# Reading a Nanobody Interface on a RelE Toxin

The target is the addiction module toxin RelE from Campylobacterota, and the binder is a nanobody of 117 residues. RelE toxins typically stop protein synthesis by cutting messenger RNA on the ribosome. Every structure and outcome here is computed: a structure prediction model scores the interface and that score settles each comparison, with no laboratory assay involved.

Target sequence: MKILYSGTFKKSAKKLSKHYKSFKKDLNLFITSLNDNPNQGTKLAQGLYKVRIKNSDNNKGKSAGYRIITYSIIEDEIFLVDIYSKSEMENISDVAIDMIVYEYKKG

Starting nanobody: QVQLAESGGGLVQPGGSLRLSCSASGGLHYIVTMGWYRQAPGKQRELVASIDFDDPSKTNYADSVKGRFTISRDNVEKRVYLEMNNLKPEDTAVYYCNAKRITTEYWGQGTQVTVSS

Structure prediction before any mutation:
């Protein structure tokens, strides 16, 4: 499995890792899971998914964890578009997703 | 909001030619693909031809129109064209312009093409 990260994802992950002690562990569990289940989560559009990840620092339940937006059209490749904490943001905008994936496809 | 307007449809005899035009306006940022679809009465809408928004050499055609139809794009005027040659009665349909982003797509209202003697 080839895993690619958007610049936005890297920036968001860096911020989350400073905010939540368990972030790196929780993200690594998700990344490892992609080998067995690359198309997990709720389908948003062709190849586009939203995945819920537990935040181990947050004891308020899974609904307050992280959300990852993934894009996969090519077999054995997945592009991580962005990540956010549900406790800090409701949803990422369609415009932001369109921009990030457009830039990935061009180059 | 992306708005698409088709023109160039009409009545033509078998073997004839038509050129469809689609003008696109509004927020065109991050459009990946534009193309033409068609729908005959009682049938599902089907892809006819598509073209990459930034690279006009990247095209795709339905098998039924290869060699007869040509899609092209004018980046300056934000227009997409479908040149249809050697038209057949089975090409009769409403032709729709389409534009796609990753998360959504847009459609024109359609233009009727009728191939009949």
């Amino acid at each position: 499995m080839k895993i690619l990260y958007s610049g936005t994802f890297k920036k968001s992950a860096k911020k989350l890792s400073k905010h939540y002690k368990s972030f790196k562990k929780d993200l690594n569990l998700f990344i490892t899971s992609l080998n067995d289940n690359p198309n997990q989560g709720t389908k948003l559009a062709q190849g586009l998914y939203k995945v819920r990840i537990k935040n181990s620092d947050n004891n308020k339940g899974k609904s307050a964890g992280y959300r990852i937006i993934t894009y996969s059209i090519i077999e054995d490749e997945i592009f991580l578009v962005d990540i956010y904490s549900k406790s800090e943001m409701e949803n990422i905008s369609d415009v932001a997703i369109d921009m990030i994936v457009y830039e990935y496809k061009k180059g | 909001q992306v708005q698409l307007a088709e023109s160039g449809g009409g009545l033509v005899q078998p073997g004839g030619s038509l050129r469809l035009s689609c003008s696109a306006s509004g927020g065109l940022h991050y459009i990946v693909t534009m193309g033409w679809y068609r729908q005959a009465p009682g049938k599902q809408r089907e892809l006819v031809a598509s073209i990459d928004f930034d690279d006009p050499s990247k095209t795709n055609y339905a098998d039924s129109v290869k060699g007869r139809f040509t899609i092209s794009r004018d980046n300056v005027e934000k227009r997409v064209y479908l040149e249809m040659n050697n038209l057949k009665p089975e090409d009769t349909a409403v032709y729709y312009c389409n534009a796609k982003r990753i998360t959504t797509e847009y459609w024109g209202q359609g233009t009727q093409v009728t191939v009949s003697s």

Both chains are numbered sequentially from their first residue. The starting nanobody sits mainly on a target helix carrying D94, D98, Y102, K105 and K106, with Y71 on a neighboring strand. In CDR1, binder Y30 rests against D98, M99 and Y102. In CDR2, D52 and D54 form salt bridges with K106, and D54 also hydrogen-bonds to Y102. In CDR3, R101 lies against D98, I102 covers Y71, V101 and K105, and T103 contacts D94, I97 and D98. The backbones of I102 and T103 both hydrogen-bond to D98, as does T103's side chain. This design is the first baseline.

## 1. V32Y and R101K

What do a larger CDR1 side chain and a swap of one positive CDR3 residue for another do together? The variant is predicted to bind more tightly, and becomes the baseline. V32 has only slight contact with the target's Y102 and K105, while Y32 packs firmly against both. K101 keeps R101's place beside D98. The salt bridge from D54 to K106 disappears, yet the prediction still improves. Tyrosine's greater size probably helps, though the pair alone cannot divide the credit.

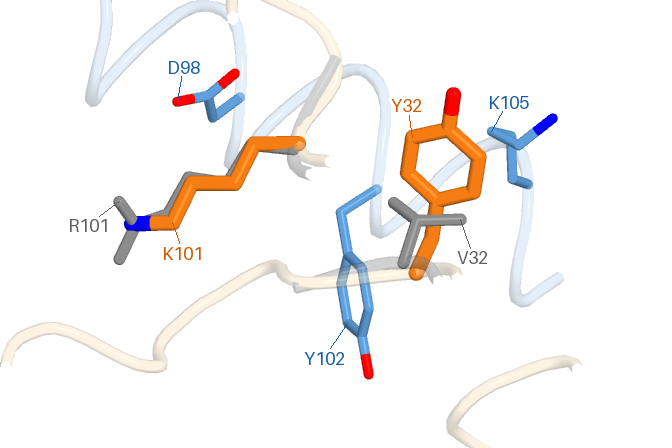
V32Y and R101K on the binder, old side chains gray and new ones orange, with target residues D98, Y102 and K105 in blue. These views use one predicted model apiece and draw its polar contacts as dashes; the text follows the consensus of the predictions, so the two can differ.

## 2. D54W and T103V

Can CDR2 trade an acid for a large aromatic while CDR3 trades a hydroxyl for a methyl? This variant is predicted to bind more weakly, so the baseline stands. W54 gives up D54's hydrogen bond to Y102 but spreads over Y102, K105 and K106. V103 keeps its packing and its backbone hydrogen bond to D98, but loses the side-chain hydrogen bond. That lost polar contact may be the cost, although two changes are mixed here.

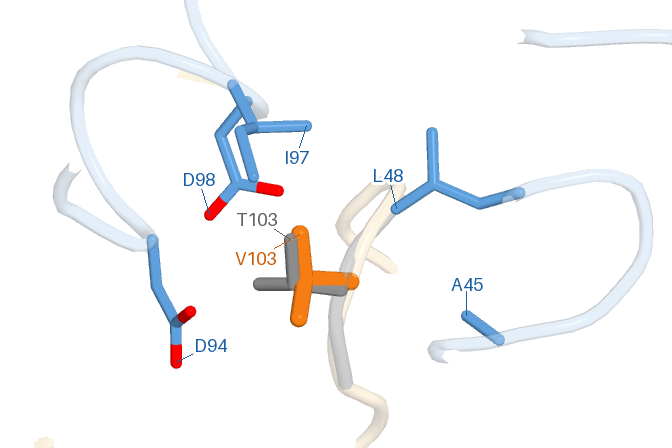
The T103V change, with target residues A45, L48, D94, I97 and D98.

## 3. D54W

And if the tryptophan comes alone, with T103 left in place? The variant is predicted to bind about as tightly as the baseline, which does not change. Here W54 keeps the hydrogen bond to Y102 and adds packing on Y102, K105 and K106, yet the extra contact brings no clear gain. Compared with the previous variant, this one points to T103V as the harmful part of that pair.

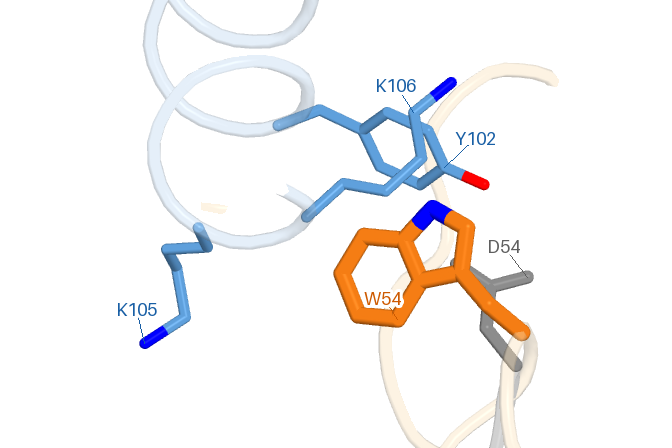
The D54W change, with target residues Y102, K105 and K106.

## 4. D54W and I102T

What if the same tryptophan is joined by a smaller, more polar residue at the tip of CDR3? The pair is predicted to bind more tightly and becomes the new baseline. W54 packs on Y102, K105 and K106, this time without the hydrogen bond. T102 still touches L48, Y71 and V101 and keeps its backbone hydrogen bond to D98, losing only I102's contact with K105. Since D54W alone makes little difference, I102T probably matters, either by itself or in combination with W54. The contacts do not show why.

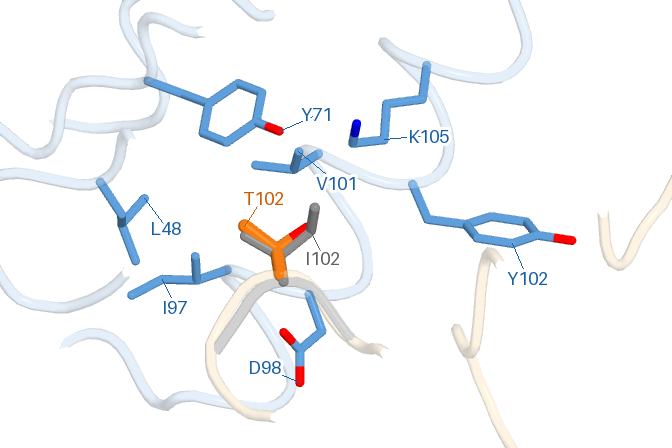
The I102T change, with target residues L48, Y71, I97, D98, V101, Y102 and K105.

## 5. T102G and T103S

How much can two neighboring CDR3 threonines be trimmed? The variant is predicted to bind far more weakly, and the baseline remains. T102 had packed on L48, Y71 and V101; T103 had packed on D94, I97 and D98 and hydrogen-bonded to D98. The model no longer places the binder with confidence, so no replacement contacts can be read. Both side chains shrink, which may cost packing, but neither change can be blamed separately.

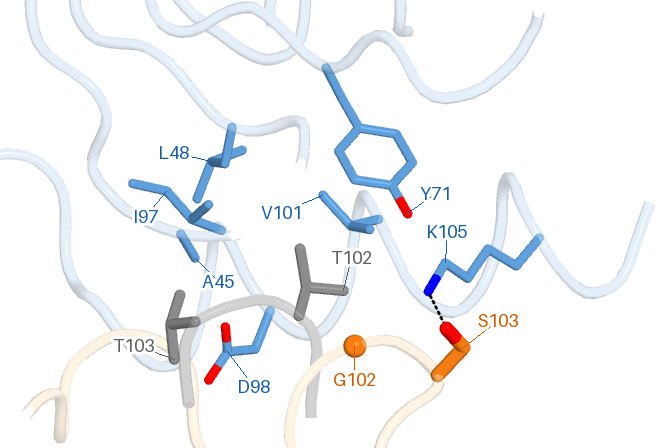
T102G and T103S, with target residues A45, L48, Y71, I97, D98, V101 and K105.

## 6. Y30M and T103N

Will a flexible, nonpolar side chain serve at CDR1 position 30 while asparagine replaces T103? Predicted binding is far weaker, and the baseline holds. Y30 had covered D98, M99 and Y102, and T103 had anchored to D98. The model offers no reliable placement for the altered pair. Methionine lacks tyrosine's ring and hydroxyl, but with T103 also altered, the source of the loss stays open.

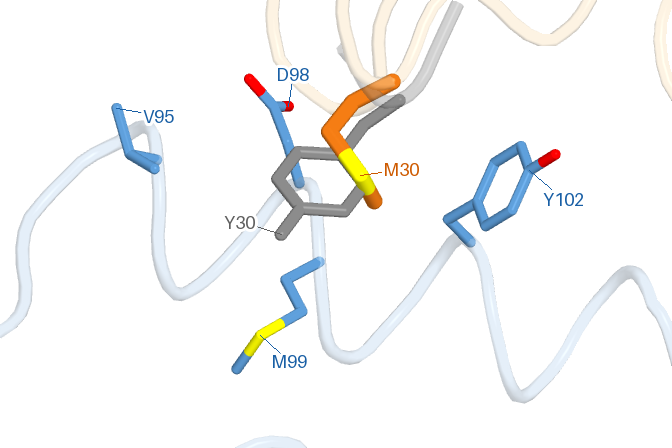
Y30M laid onto the earlier design's pose, with target residues V95, D98, M99 and Y102.

## 7. I31Y and T102S

Does a bigger residue at position 31 combine well with a slightly smaller one at 102? This variant, too, is predicted to bind far more weakly, leaving the baseline in place. I31 had only a faint contact with the target's Y102, whereas T102 packed on L48, Y71 and V101. Serine keeps the hydroxyl but lacks threonine's methyl. Without a trustworthy pose, the contacts cannot say which change does the damage.

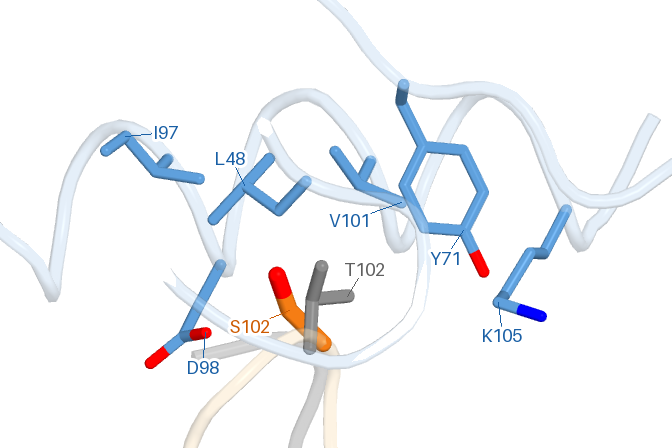
T102S laid onto the earlier design's pose, with target residues L48, Y71, I97, D98, V101 and K105.

## 8. Y30F and T103Y

What follows from removing only the hydroxyl at position 30 while putting a large aromatic at 103? The result is predicted to bind far more weakly, so the baseline carries on. Phenylalanine keeps the ring that could lie against D98, M99 and Y102. Tyrosine is much bulkier than T103, which sits against D94, I97 and D98, so crowding is a plausible reason. The pose is too uncertain to confirm it, and the loss of Y30's hydroxyl may also count.

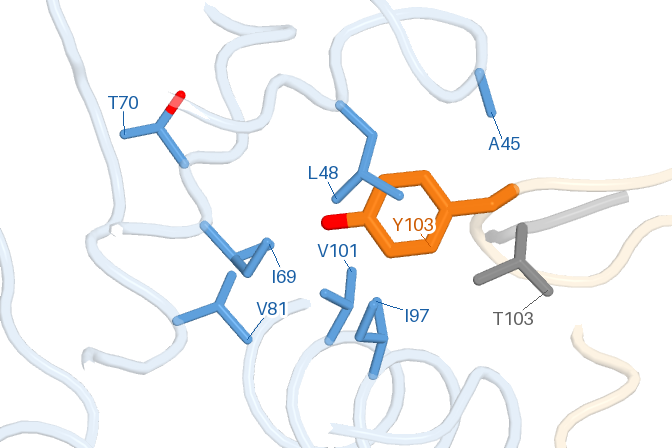
T103Y laid onto the earlier design's pose, with target residues A45, L48, I69, T70, V81, I97 and V101.

## 9. K101Q and T102S

Can CDR3 do without its positive charge at 101 if T102 becomes serine as well? Binding is predicted to be far weaker, and the baseline is kept. K101 had rested beside the acidic D98; glutamine is polar but uncharged, so a favorable attraction may be lost. T102S, however, has now appeared in two failed pairs, and the model settles on no clear interface, so the charge cannot take all the blame.

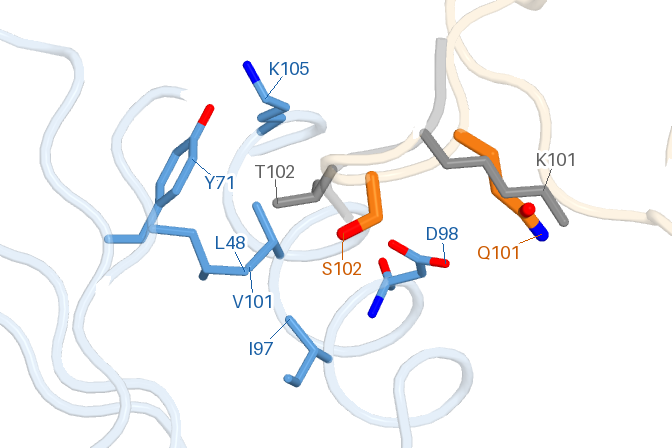
T102S and K101Q laid onto the earlier design's pose, with target residues L48, Y71, I97, D98, V101 and K105.

## 10. T103V

What does position 103 show when valine is the only change? The variant is predicted to bind far more weakly, and the baseline stays. V103 keeps every packing contact with D94, I97 and D98, plus the backbone hydrogen bond to D98. What goes is the side-chain hydrogen bond to D98. Binder T104 gains one to the same residue, but that does not rescue the prediction. Threonine and valine are similar in size, so the missing hydroxyl is the likeliest reason.

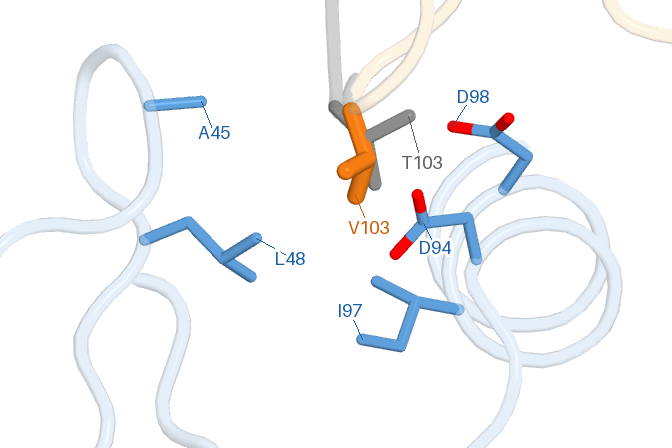
The T103V change, with target residues A45, L48, D94, I97 and D98.

## 11. Y32G and T102Y

Suppose CDR1 loses a side chain while CDR3 gains a large one: does the balance hold? Predicted binding falls far below the baseline, which is retained. Glycine cannot replace the packing of binder Y32 on the target's Y102 and K105. A tyrosine at binder position 102 is also far larger than the threonine that fits against L48, Y71 and V101. Either could hurt, and the unsettled pose does not separate them.

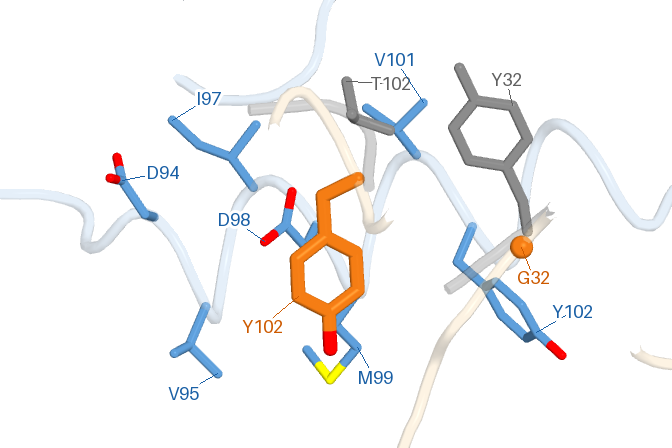
T102Y and Y32G laid onto the earlier design's pose, with target residues D94, V95, I97, D98, M99, V101 and Y102.

## 12. Y30W and I31F

Would two large aromatics side by side in CDR1 improve its grip? They are predicted to bind far more weakly, and the baseline is unchanged. Y30 already packs on D98, M99 and Y102, while I31 makes only a marginal contact with Y102. Both replacements add bulk, which may not fit, but the model finds no dependable arrangement and the two effects stay tangled.

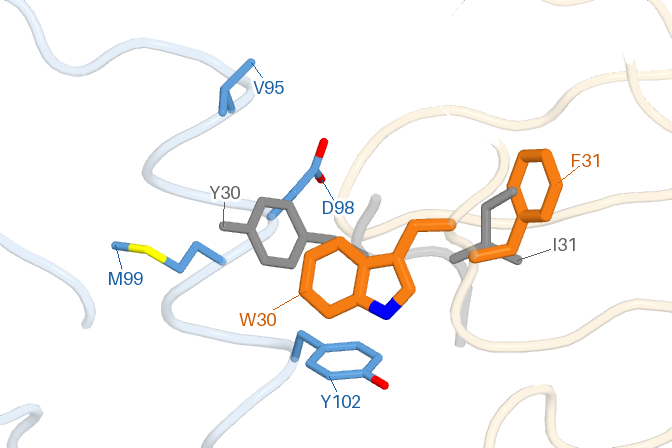
Y30W and I31F laid onto the earlier design's pose, with target residues V95, D98, M99 and Y102.

## 13. Y30L and W54M

Can flexible, nonpolar side chains stand in for aromatics in CDR1 and CDR2 at once? The variant is predicted to bind far more weakly, so the baseline persists. Y30 had covered D98, M99 and Y102; W54 had covered Y102, K105 and K106. Leucine and methionine remove both rings, and losing that broad aromatic surface may be costly. The new pose is unclear, and the share of each change is unknown.

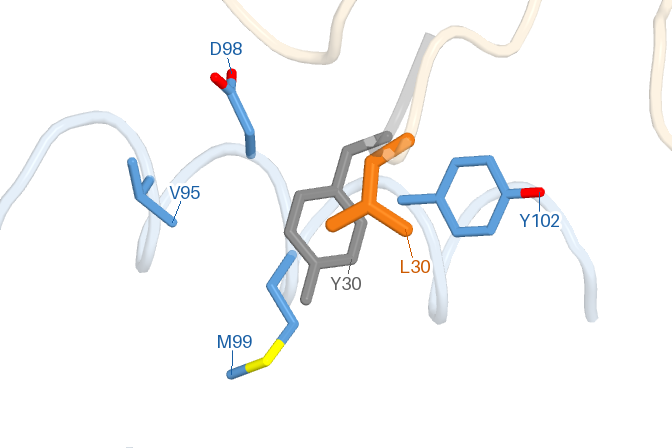
Y30L laid onto the earlier design's pose, with target residues V95, D98, M99 and Y102.

## 14. F53Q

What happens when a nonpolar aromatic in CDR2 gives way to a polar, uncharged residue? This variant is predicted to bind more tightly and becomes the baseline. F53 had no steady contact with the target, whereas Q53 packs on Y102. As a single change, it earns the credit, and the new contact offers a modest reason.

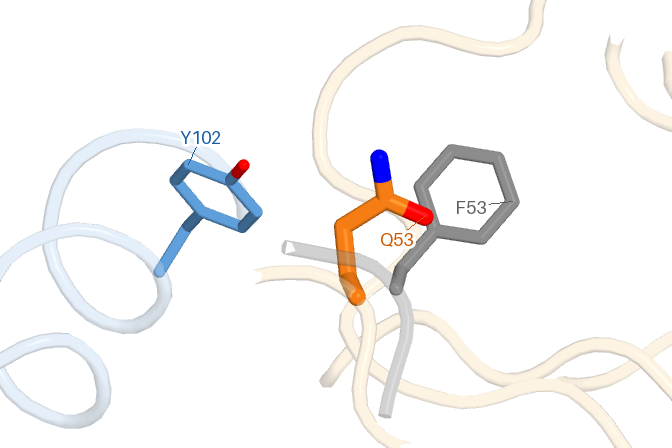
The F53Q change, with target residue Y102.

## 15. Y32K and K101G

Does moving a positive charge from CDR3 to CDR1 work? It is predicted to bind far more weakly, and the baseline stands. Y32 now packs on K105, so a lysine there would bring like charges together, while glycine at 101 removes the side chain beside D98. Both are reasonable suspects, but the interface is not confidently modelled and they were changed together.

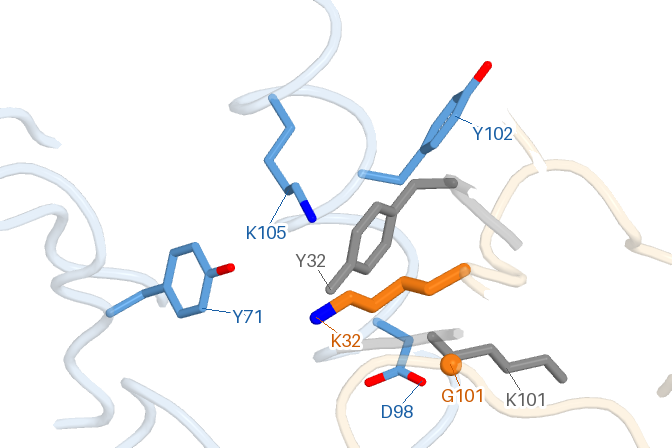
Y32K and K101G, with target residues Y71, D98, Y102 and K105.

## 16. K101R

Is lysine better than arginine at position 101? The variant is predicted to bind about as tightly as the baseline, which is not replaced. R101 packs on D98 just as K101 does, and both carry a positive charge suited to that acid. This also suggests that V32Y supplied most of the gain in the first variant, though the surrounding design has since changed.

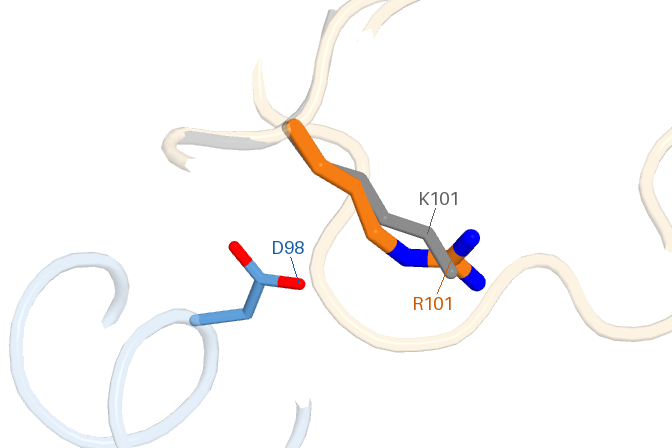
The K101R change, with target residue D98.

## 17. Y30S and Y32D

Can two CDR1 tyrosines become small polar or acidic residues? Predicted binding is far weaker, and the baseline remains. Y30 had packed on D98, M99 and Y102, and Y32 on K105. Aspartate might be expected to suit a lysine, so charge alone does not explain the result. Loss of aromatic surface is a likelier reason, but no firm pose supports a finer reading.

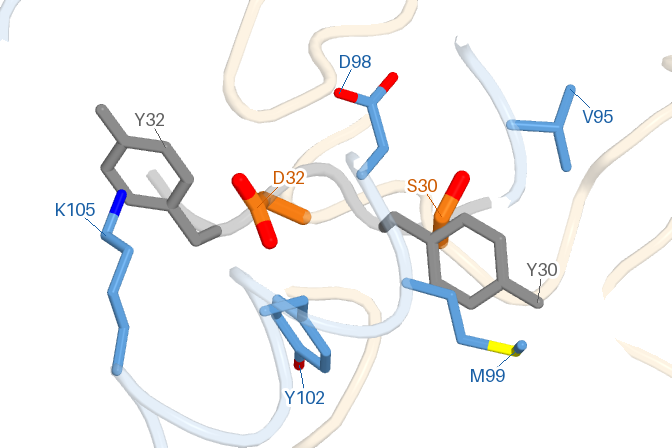
Y30S and Y32D, with target residues V95, D98, M99, Y102 and K105.

## 18. W54D and K101R

What if CDR2 returns to its original aspartate, with arginine at 101? The variant is predicted to bind more weakly, and the baseline is kept. D54 retains the hydrogen bond to Y102 but loses W54's packing on Y102, K105 and K106. R101 still rests on D98. Because K101R alone changes little, the loss probably comes from W54D and its reduced contact surface.

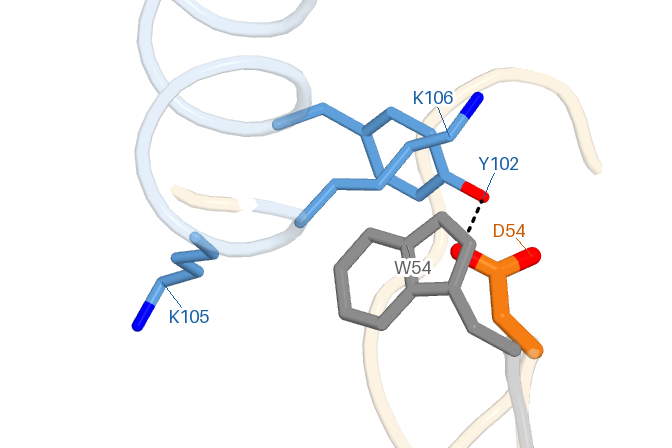
The W54D change, with target residues Y102, K105 and K106.

## 19. Y30S and Y32F

Does serine at 30 fare differently when position 32 stays aromatic? The pair is predicted to bind more weakly, and the baseline stands. S30 still touches D98 and Y102 but loses M99, while F32 keeps its packing on K105. Binder H29 picks up a contact with V95, without making up the difference. The drop is smaller than with Y30S and Y32D, which suggests that an aromatic at 32 is preferable to aspartate.

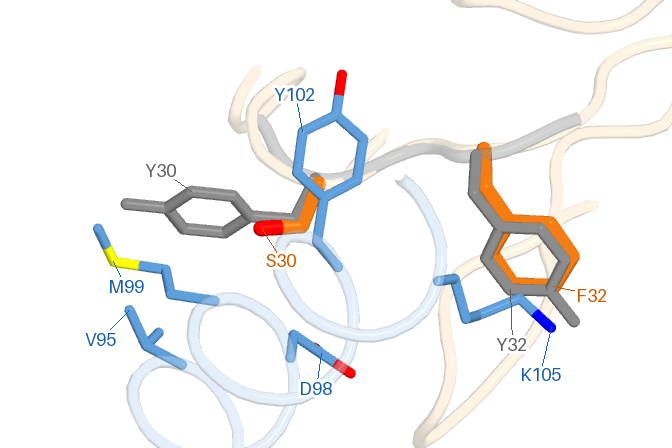
Y30S and Y32F, with target residues V95, D98, M99, Y102 and K105.

## The best design and what this target wants

The best design is the baseline left standing after the last comparison. It carries V32Y, F53Q, D54W, R101K and I102T, and is predicted to bind far more tightly than the start.

Final nanobody: QVQLAESGGGLVQPGGSLRLSCSASGGLHYIYTMGWYRQAPGKQRELVASIDQWDPSKTNYADSVKGRFTISRDNVEKRVYLEMNNLKPEDTAVYYCNAKKTTTEYWGQGTQVTVSS

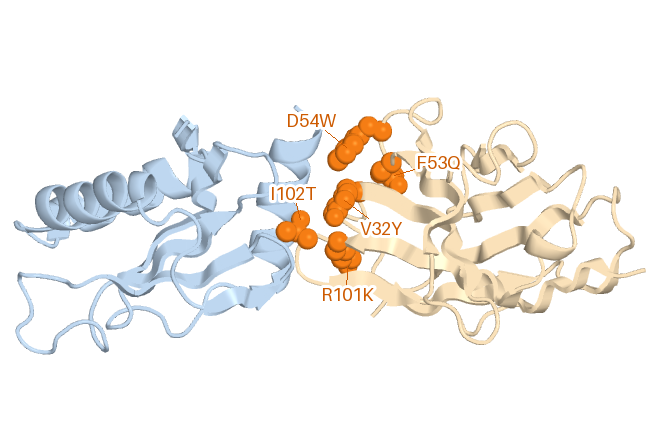
The whole final complex, with the target pale blue, the binder pale orange, and side chains that differ from the start shown as orange spheres.

The predictions favor a binder that meets the helix from D94 to K106 with a mix of aromatic, polar and positive side chains. The clearest lesson is at position 103: keep threonine, whose hydroxyl reaches D98. Valine there fails even as a single change, and serine, asparagine and tyrosine all fail in pairs.

Position 101 favors a positive charge beside D98, with lysine and arginine nearly interchangeable. Position 32 favors an aromatic against K105; glycine, lysine and aspartate all appear in much weaker pairs. At 54, tryptophan's broad contact with Y102, K105 and K106 looks useful in the later design, though it added little when first tried alone. Glutamine at 53 is favored over phenylalanine.

Tyrosine at 30 and threonine at 102 are the safest choices on this evidence. Every replacement tried for either of them in the improved designs came with a second change and a weaker prediction, so their individual importance is likely but unproven. The same caution applies to enlarging I31. The predictions advise against removing the hydroxyl that meets D98, stripping aromatic surface from CDR1, or changing several contact residues at once.